A minibinder against a putative pterin-4-alpha-carbinolamine dehydratase

The starting design is an 88-residue minibinder that lays two helices and their connecting loop against a mostly helical face of its target, a putative pterin-4-alpha-carbinolamine dehydratase from Betaproteobacteria.

Target sequence: MTPIDPTTLRTHMLALPEWKLDEEQRAISRHFRFQDFAQAFGFMSQMAIVSEKMDHHPEWFNVYNRVEVRLTTHDANGLTTRDLDWATRADTAFKTAAEAA

Starting binder: SKEKAKEAATKELYKAMDFLVKMVPSMSDEEVDKVAQEMAKNLVKAVEQEDGISFSDEFKDKVLDKVKEKLYKKQGKKFISKSKKKKQ

Co-folded model of the target and the binder:
């Protein structure tokens, strides 16, 4: 499995401004903050289904109303389109949740 | 078939549910109910969106009852579903 080349990755990251690329360009991360714990778990519930459908699971942590996510593709030793697709889906889910609040 | 697709989607939903239940901290009864509602709603909605299917209201109620049962068990508490309170 081959990671996304740096030039293409830089272009994709323009569409993901809330996500931070690590120094080695092997992972991206974002912190999500919700109104309360139930909303945070609602988001995680939606994204758990997305993860199963994509067969691609993030490293994530939930602390009360916050969800911290890190995406990488271990088999590629870097980022793949699956990471970027997951990130895009997460941003959409978060935006929808924020608008409904 | 549509029946096979719904069966597979149900398995996926419950797998995700079990994973998420393991992550919950200690919660009050009010918090359990709020979390259960958000979990059930978003699990069902996500499966419907991803698989292009529509679940009945009866199924959605069963999912909510199951989430509550698992969350209360995780908290060391009893849960009596509305369907079990129905007596003939």
């Amino acid at each position: 499995m081959t990671p996304i080349d740096p030039t293409t990755l830089r272009t994709h990251m323009l569409a993901l401004p809330e996500w931070k690329l690590d120094e080695e360009q092997r992972a991206i991360s974002r912190h999500f903050r919700f109104q309360d714990f139930a909303q945070a778990f609602g988001f995680m519930s939606q994204m758990a289904i997305v993860s199963e459908k994509m067969d691609h699971h993030p490293e994530w942590f939930n602390v009360y109303n916050r969800v911290e996510v890190r995406l990488t593709t271990h088999d590629a030793n870097g980022l793949t389109t699956r990471d970027l697709d997951w990130a895009t889906r997460a941003d959409t889910a978060f935006k929808t949740a924020a608008e409904a609040a | 078939s549509k029946e096979k697709a719904k069966e597979a989607a149900t398995k996926e939903l419950y797998k995700a549910m079990d994973f998420l239940v393991k992550m919950v901290p200690s919660m009050s009864d009010e918090e359990v109910d709020k979390v259960a509602q958000e979990m059930a709603k978003n699990l069902v909605k996500a499966v419907e969106q991803e698989d292009g299917i529509s679940f009945s209201d009866e199924f959605k109620d069963k999912v909510l009852d199951k989430v509550k049962e698992k969350l209360y068990k995780k908290q060391g508490k009893k849960f009596i579903s509305k369907s079990k309170k129905k007596k003939q």

From the binder's first helix, L20 rests against target F41, M44, S45 and A48, while K15 pairs with target E52. The loop covers target F37 and F41. The second helix runs from target F37 past I49 and ends in salt bridges, binder E50 to target R89 and binder D51 to target K53. All structures and binding outcomes here are computed, and none has been measured.

Each trial alters the working design, meaning the best binder so far. Swaps are always in the binder, and target residues are labelled as such.

1. The swap is E to M at position 38, in the second helix, where the glutamate lies against target A38 and hydrogen-bonds to target Q39. If this swap is made, binding is predicted to be much poorer. Methionine touches both residues but loses the hydrogen bond, and binder E12 gains one to the backbone of target K53. This spot may prefer a polar side chain, though the contacts hardly explain so large a drop.

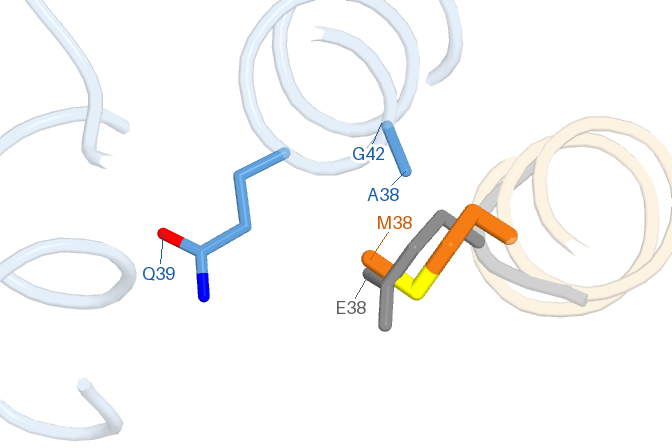
E to M at position 38 beside target A38, Q39 and G42, with the old side chain gray, the new one orange and target residues blue. In every panel, a dashed line is a polar contact in that particular model; the text follows the consensus of the predictions, so the two can differ.

2. This trial combines E to N at position 12 with E to D at position 50. Binder E12 touches target I49 and K53, while E50 touches target K53 and pairs with target R89. The modelled complex is looser than with the working design. N12 only grazes its neighbours, and D50 keeps the salt bridge but loses target K53. Both side chains are shorter, so lost reach at either could be responsible.

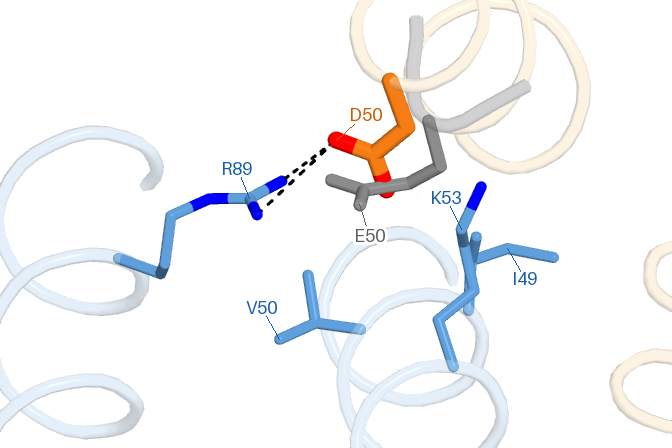
E to D at position 50, with target I49, V50, K53 and R89.

3. The swaps are P to I at position 25, where the loop meets target F37, and E to L at position 38, the partner of target A38 and Q39. Grafting them onto the working design is predicted to loosen its grip greatly. The variant cannot be placed reliably, so there are no new contacts to read. Losing proline may relax the loop, or a greasy residue may again be unwelcome at position 38.

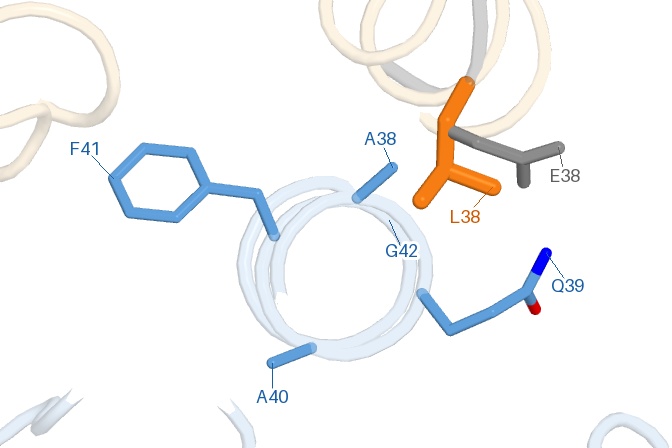
E to L at position 38, with the variant laid onto the earlier design's pose beside target A38, Q39, A40, F41 and G42.

4. The second helix takes N to G at position 42 and A to G at position 46. The asparagine sits against target G42, and the alanine against target Q46 and I49. Predicted binding after these swaps is stronger, and both are carried forward. The glycines only brush the target, but binder M23 now meets target F41, E38 packs against target Q39, and K45 reaches target Q46. Binder F19 eases off target W60, and E38 loses its hydrogen bond, so that bond appears dispensable here. Glycine usually costs helix stability, but removing bulk may let this helix settle better against the target's.

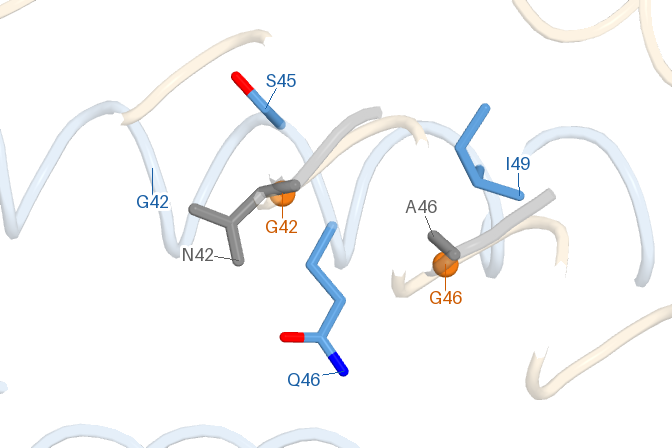
N to G at position 42 and A to G at position 46, with target G42, S45, Q46 and I49.

5. Next come V to A at position 35 and K to S at position 45. The valine touches target F37, A38 and F41, and the lysine lies along target Q46. The variant's computed affinity is lower than the working design's. A35 no longer reaches target F41, nor does binder M23, and the new serine scarcely meets target Q46. Either truncation could be giving up useful packing.

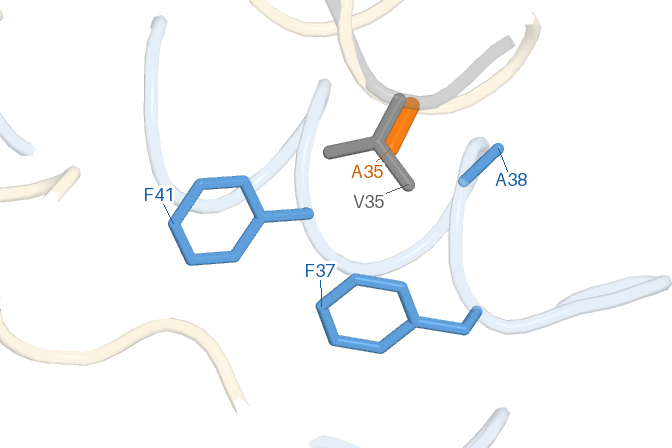
V to A at position 35, with target F37, A38 and F41.

6. The swaps are V to W at position 24, where the loop touches target F41, and G to Y at position 42, where the binder skims target G42, S45 and Q46. With both made, binding is expected to be much poorer. No dependable pose emerges. A tyrosine probably has little room where the helices pass so closely, although the tryptophan could also crowd the loop.

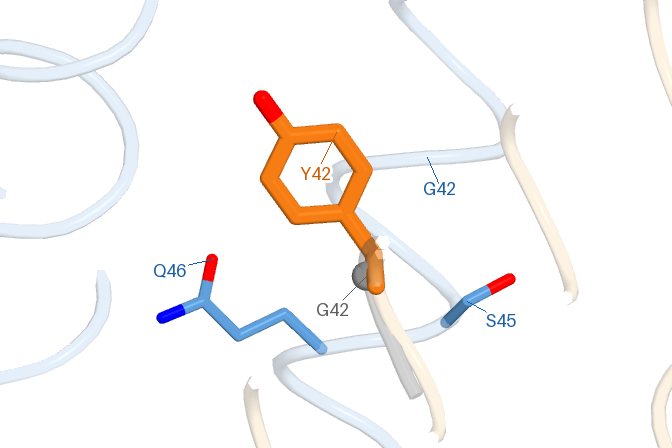
G to Y at position 42, with target G42, S45 and Q46.

7. Here the swap is L to P at position 43, where the leucine rests on target S45 and I49. The resulting complex is predicted to be far looser than with the working design, and its geometry is uncertain. Proline lacks the amide hydrogen needed within a helix, so it probably distorts the second helix as well as removing the leucine's packing.

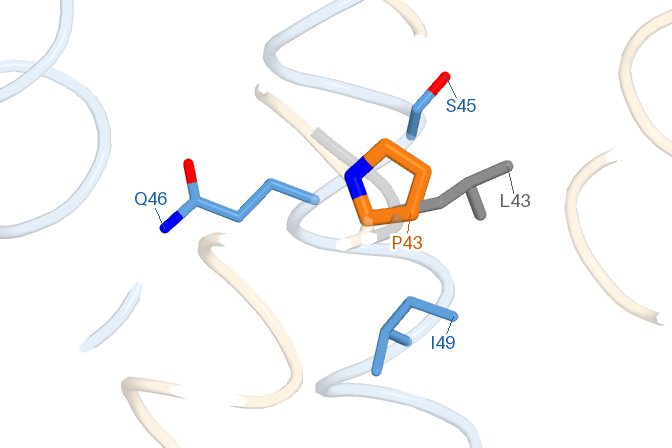
L to P at position 43, with target S45, Q46 and I49.

8. The first helix takes K to A at position 15, where the lysine forms a salt bridge with target E52. Grafting this onto the working design leaves its modelled grip about unchanged, and the lysine stays. Alanine makes no consistent contact, and binder L20 loses target M44. The salt bridge seems to contribute little, as is common for charge pairs exposed to water.

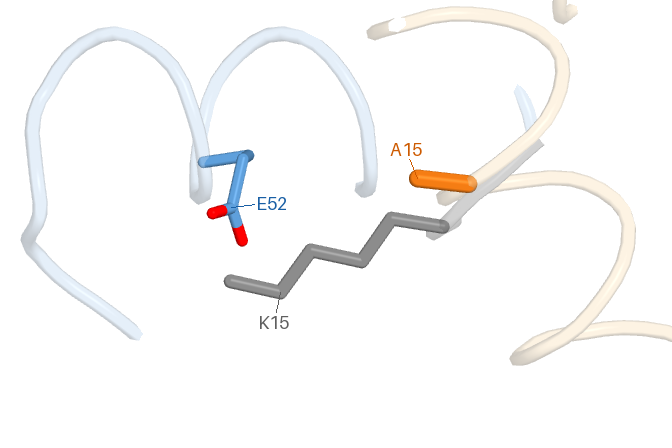
K to A at position 15, with target E52.

9. The swap is E to L at position 12, where the glutamate now touches only target K53. Computed binding afterwards is stronger, and the leucine joins the working design. It packs against target I49, E52 and K53, while binder M23 shifts from target F41 to target W60. Leucine plausibly suits a patch formed by isoleucine and the carbon stems of charged residues, and it also removes a negative charge near target E52.

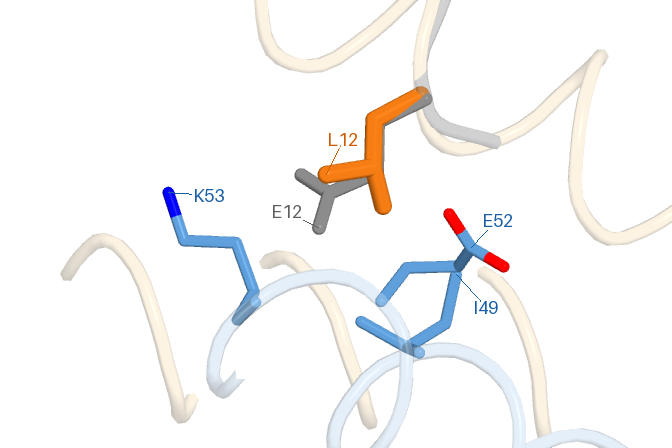
E to L at position 12, with target I49, E52 and K53.

10. This trial pairs L to I at position 13 with K to Y at position 15. The leucine grazes target I49, and the lysine both lies against and pairs with target E52. The variant's predicted affinity is much lower than the working design's. I13 has no lasting contact, Y15 only brushes target E52, and binder L20, M23 and V35 lose target M44, W60 and F41, respectively. Since alanine at position 15 was tolerated, the missing salt bridge is an unlikely explanation. The bulky ring or the beta-branched isoleucine may instead shift how the binder sits.

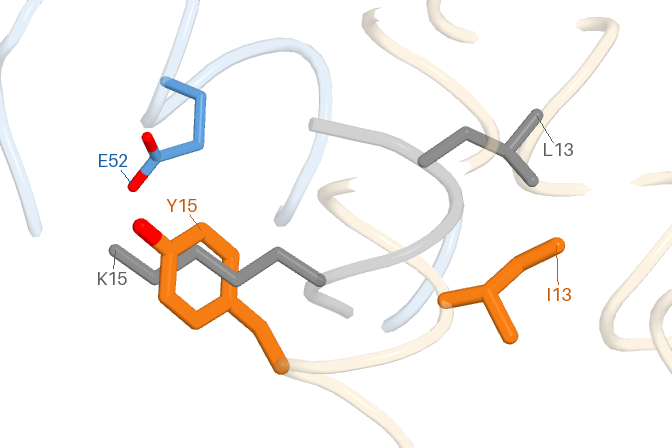
K to Y at position 15 and L to I at position 13, with the old binder laid onto the new pose beside target E52.

11. The swaps are F to K at position 19 and L to M at position 20. The phenylalanine makes glancing contact with target W60, and the leucine sits among target F41, M44, S45 and A48. If both are made, binding is predicted to be better, so both are kept. K19 forms a salt bridge with target E52, and M20 retains the leucine's neighbours. Binder M23 regains target F41 as V35 loses it. Trading an underused ring for a complementary charge may help, as may methionine's flexibility, but the trial cannot separate them.

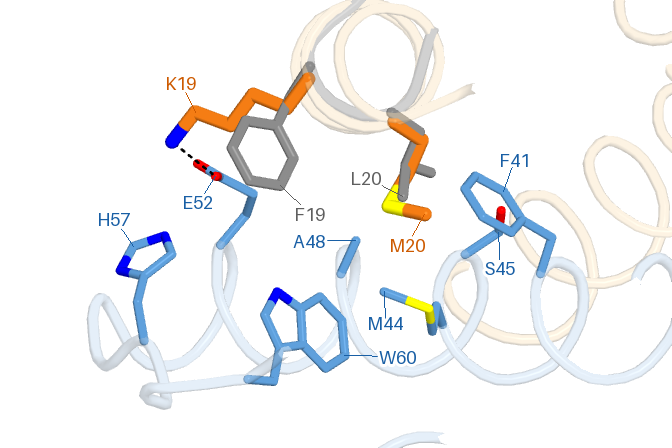
L to M at position 20 and F to K at position 19, with target F41, M44, S45, A48, E52, H57 and W60.

12. Next are K to M at position 15, a partner of target E52, and M to R at position 20, amid target F41, M44, S45 and A48. The modelled complex is about as tight as before, and the working design stands. M15 touches target E52 without a salt bridge, and R20 keeps the methionine's neighbours, perhaps through its long carbon stem. Binder A16, K19 and M23 lose packing against target A48, E52 and M44, respectively, at no evident net cost.

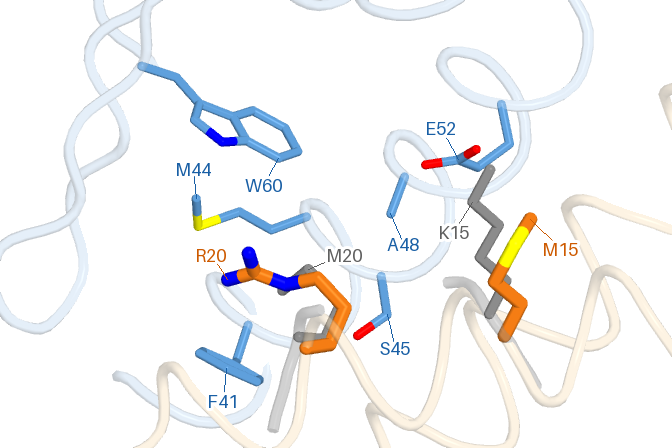
M to R at position 20 and K to M at position 15, with target F41, M44, S45, A48, E52 and W60.

13. The second helix takes M to Q at position 39 and L to Y at position 43. The methionine touches target F41, and the leucine touches target S45 and I49. Adding these to the working design is expected to loosen its grip sharply. No trustworthy placement results. Glutamine brings a polar amide to a hydrophobic contact and tyrosine may be too large for the leucine's space, so either could be at fault.

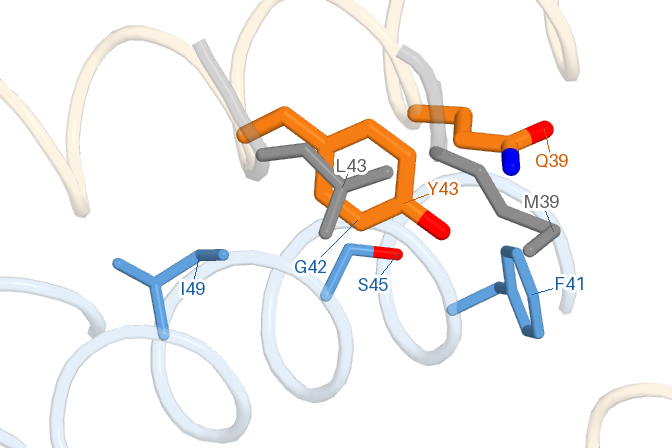
L to Y at position 43 and M to Q at position 39, with target F41, G42, S45 and I49.

14. The swaps are K to R at position 19, which pairs with target E52, and G to N at position 46, which skims target Q46 and I49. Predicted binding after them is weaker. R19 keeps the salt bridge and reaches target H57, while N46 meets target I49 and hydrogen-bonds to target K53. Binder E50 gains a salt bridge to target K53 but stops packing against target V50 and K53, and binder Q49 loses its hydrogen bond to target Q46. A side chain at position 46 may disturb this end of the helix, though arginine could share the blame.

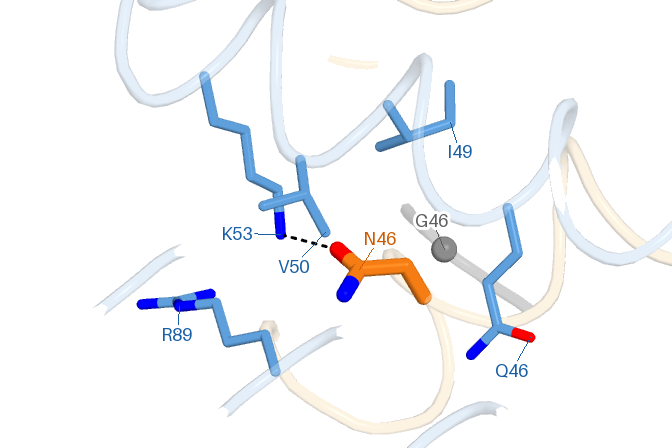
G to N at position 46, with target Q46, I49, V50, K53 and R89.

15. This trial combines M to A at position 39, which touches target F41, with Q to N at position 49, which hydrogen-bonds to target Q46. The variant's computed affinity is about the same as the working design's, and neither swap is kept. Alanine still meets target F41, binder V35 replaces M23 on that ring, and N49 loses the hydrogen bond. Neither methionine's length nor that bond seems essential.

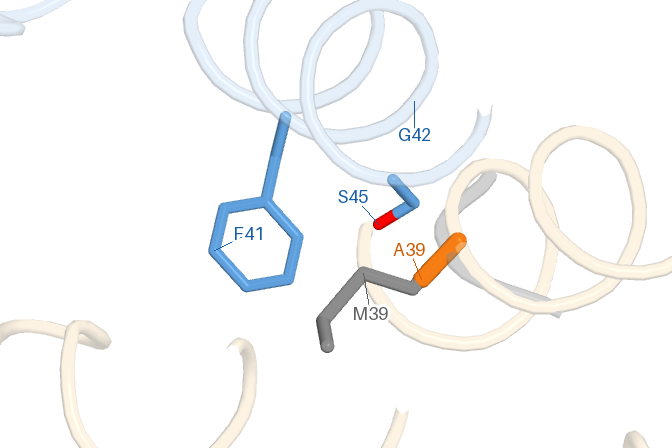
M to A at position 39, with target F41, G42 and S45.

16. The swap is L to V at position 12, where the leucine covers target I49, E52 and K53. If it is made, binding is expected to be comparable, and the leucine stays. Valine loses target E52 but holds target I49 and K53, suggesting that a smaller hydrophobic side chain is enough for this patch.

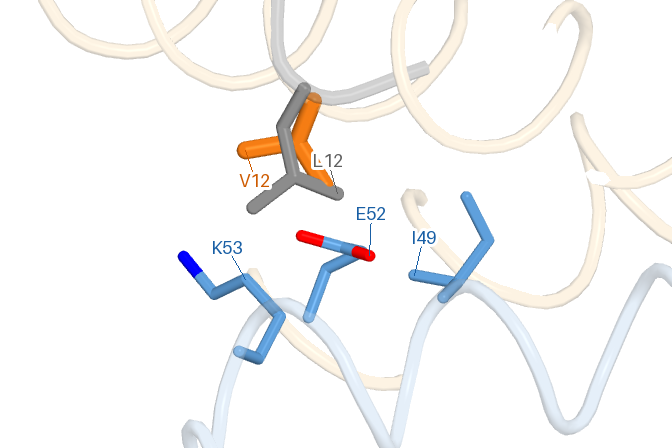
L to V at position 12, with target I49, E52 and K53.

The best design overall comes from trial 11. It carries E to L at position 12, F to K at position 19, L to M at position 20, N to G at position 42 and A to G at position 46. Its interface is confidently modelled, and it is predicted to bind far better than the starting design.

Final binder: SKEKAKEAATKLLYKAMDKMVKMVPSMSDEEVDKVAQEMAKGLVKGVEQEDGISFSDEFKDKVLDKVKEKLYKKQGKKFISKSKKKKQ

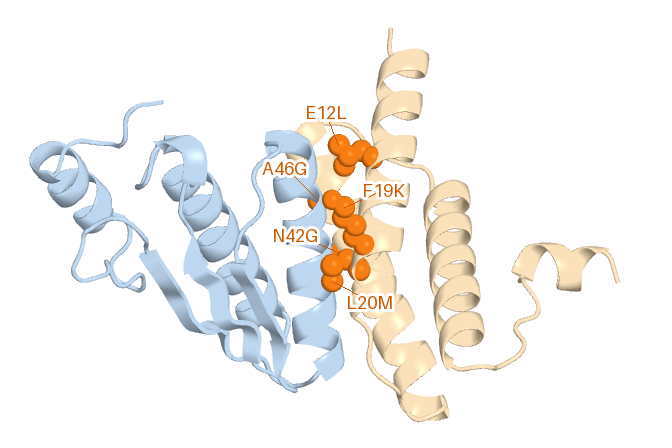
The whole final complex, with the target pale blue, the binder pale orange and side chains that differ from the start as orange spheres.

For this target, the predictions favor nonpolar cover along target F37, F41, M44, A48 and I49, supplied by binder M20, M23, V24, P25, M27, V35, M39, L43 and V47. The clearest single preference is for a hydrophobic residue at position 12, either leucine or valine. There is some latitude, since arginine at position 20 and alanine at position 39 are each tolerated alongside another swap.

The predictions also favor glycines together at positions 42 and 46, and lysine at position 19, facing target E52, together with methionine at position 20. The favored design keeps glutamate at position 38 and acidic residues at positions 50 and 51, opposite target R89 and K53, whereas the charge at position 15 appears optional.

The clearest things to avoid are proline at position 43 and methionine at position 38. Paired swaps argue more tentatively against leucine at position 38, against shortening V35 or E50, and against large aromatic side chains at positions 15, 24, 42 and 43.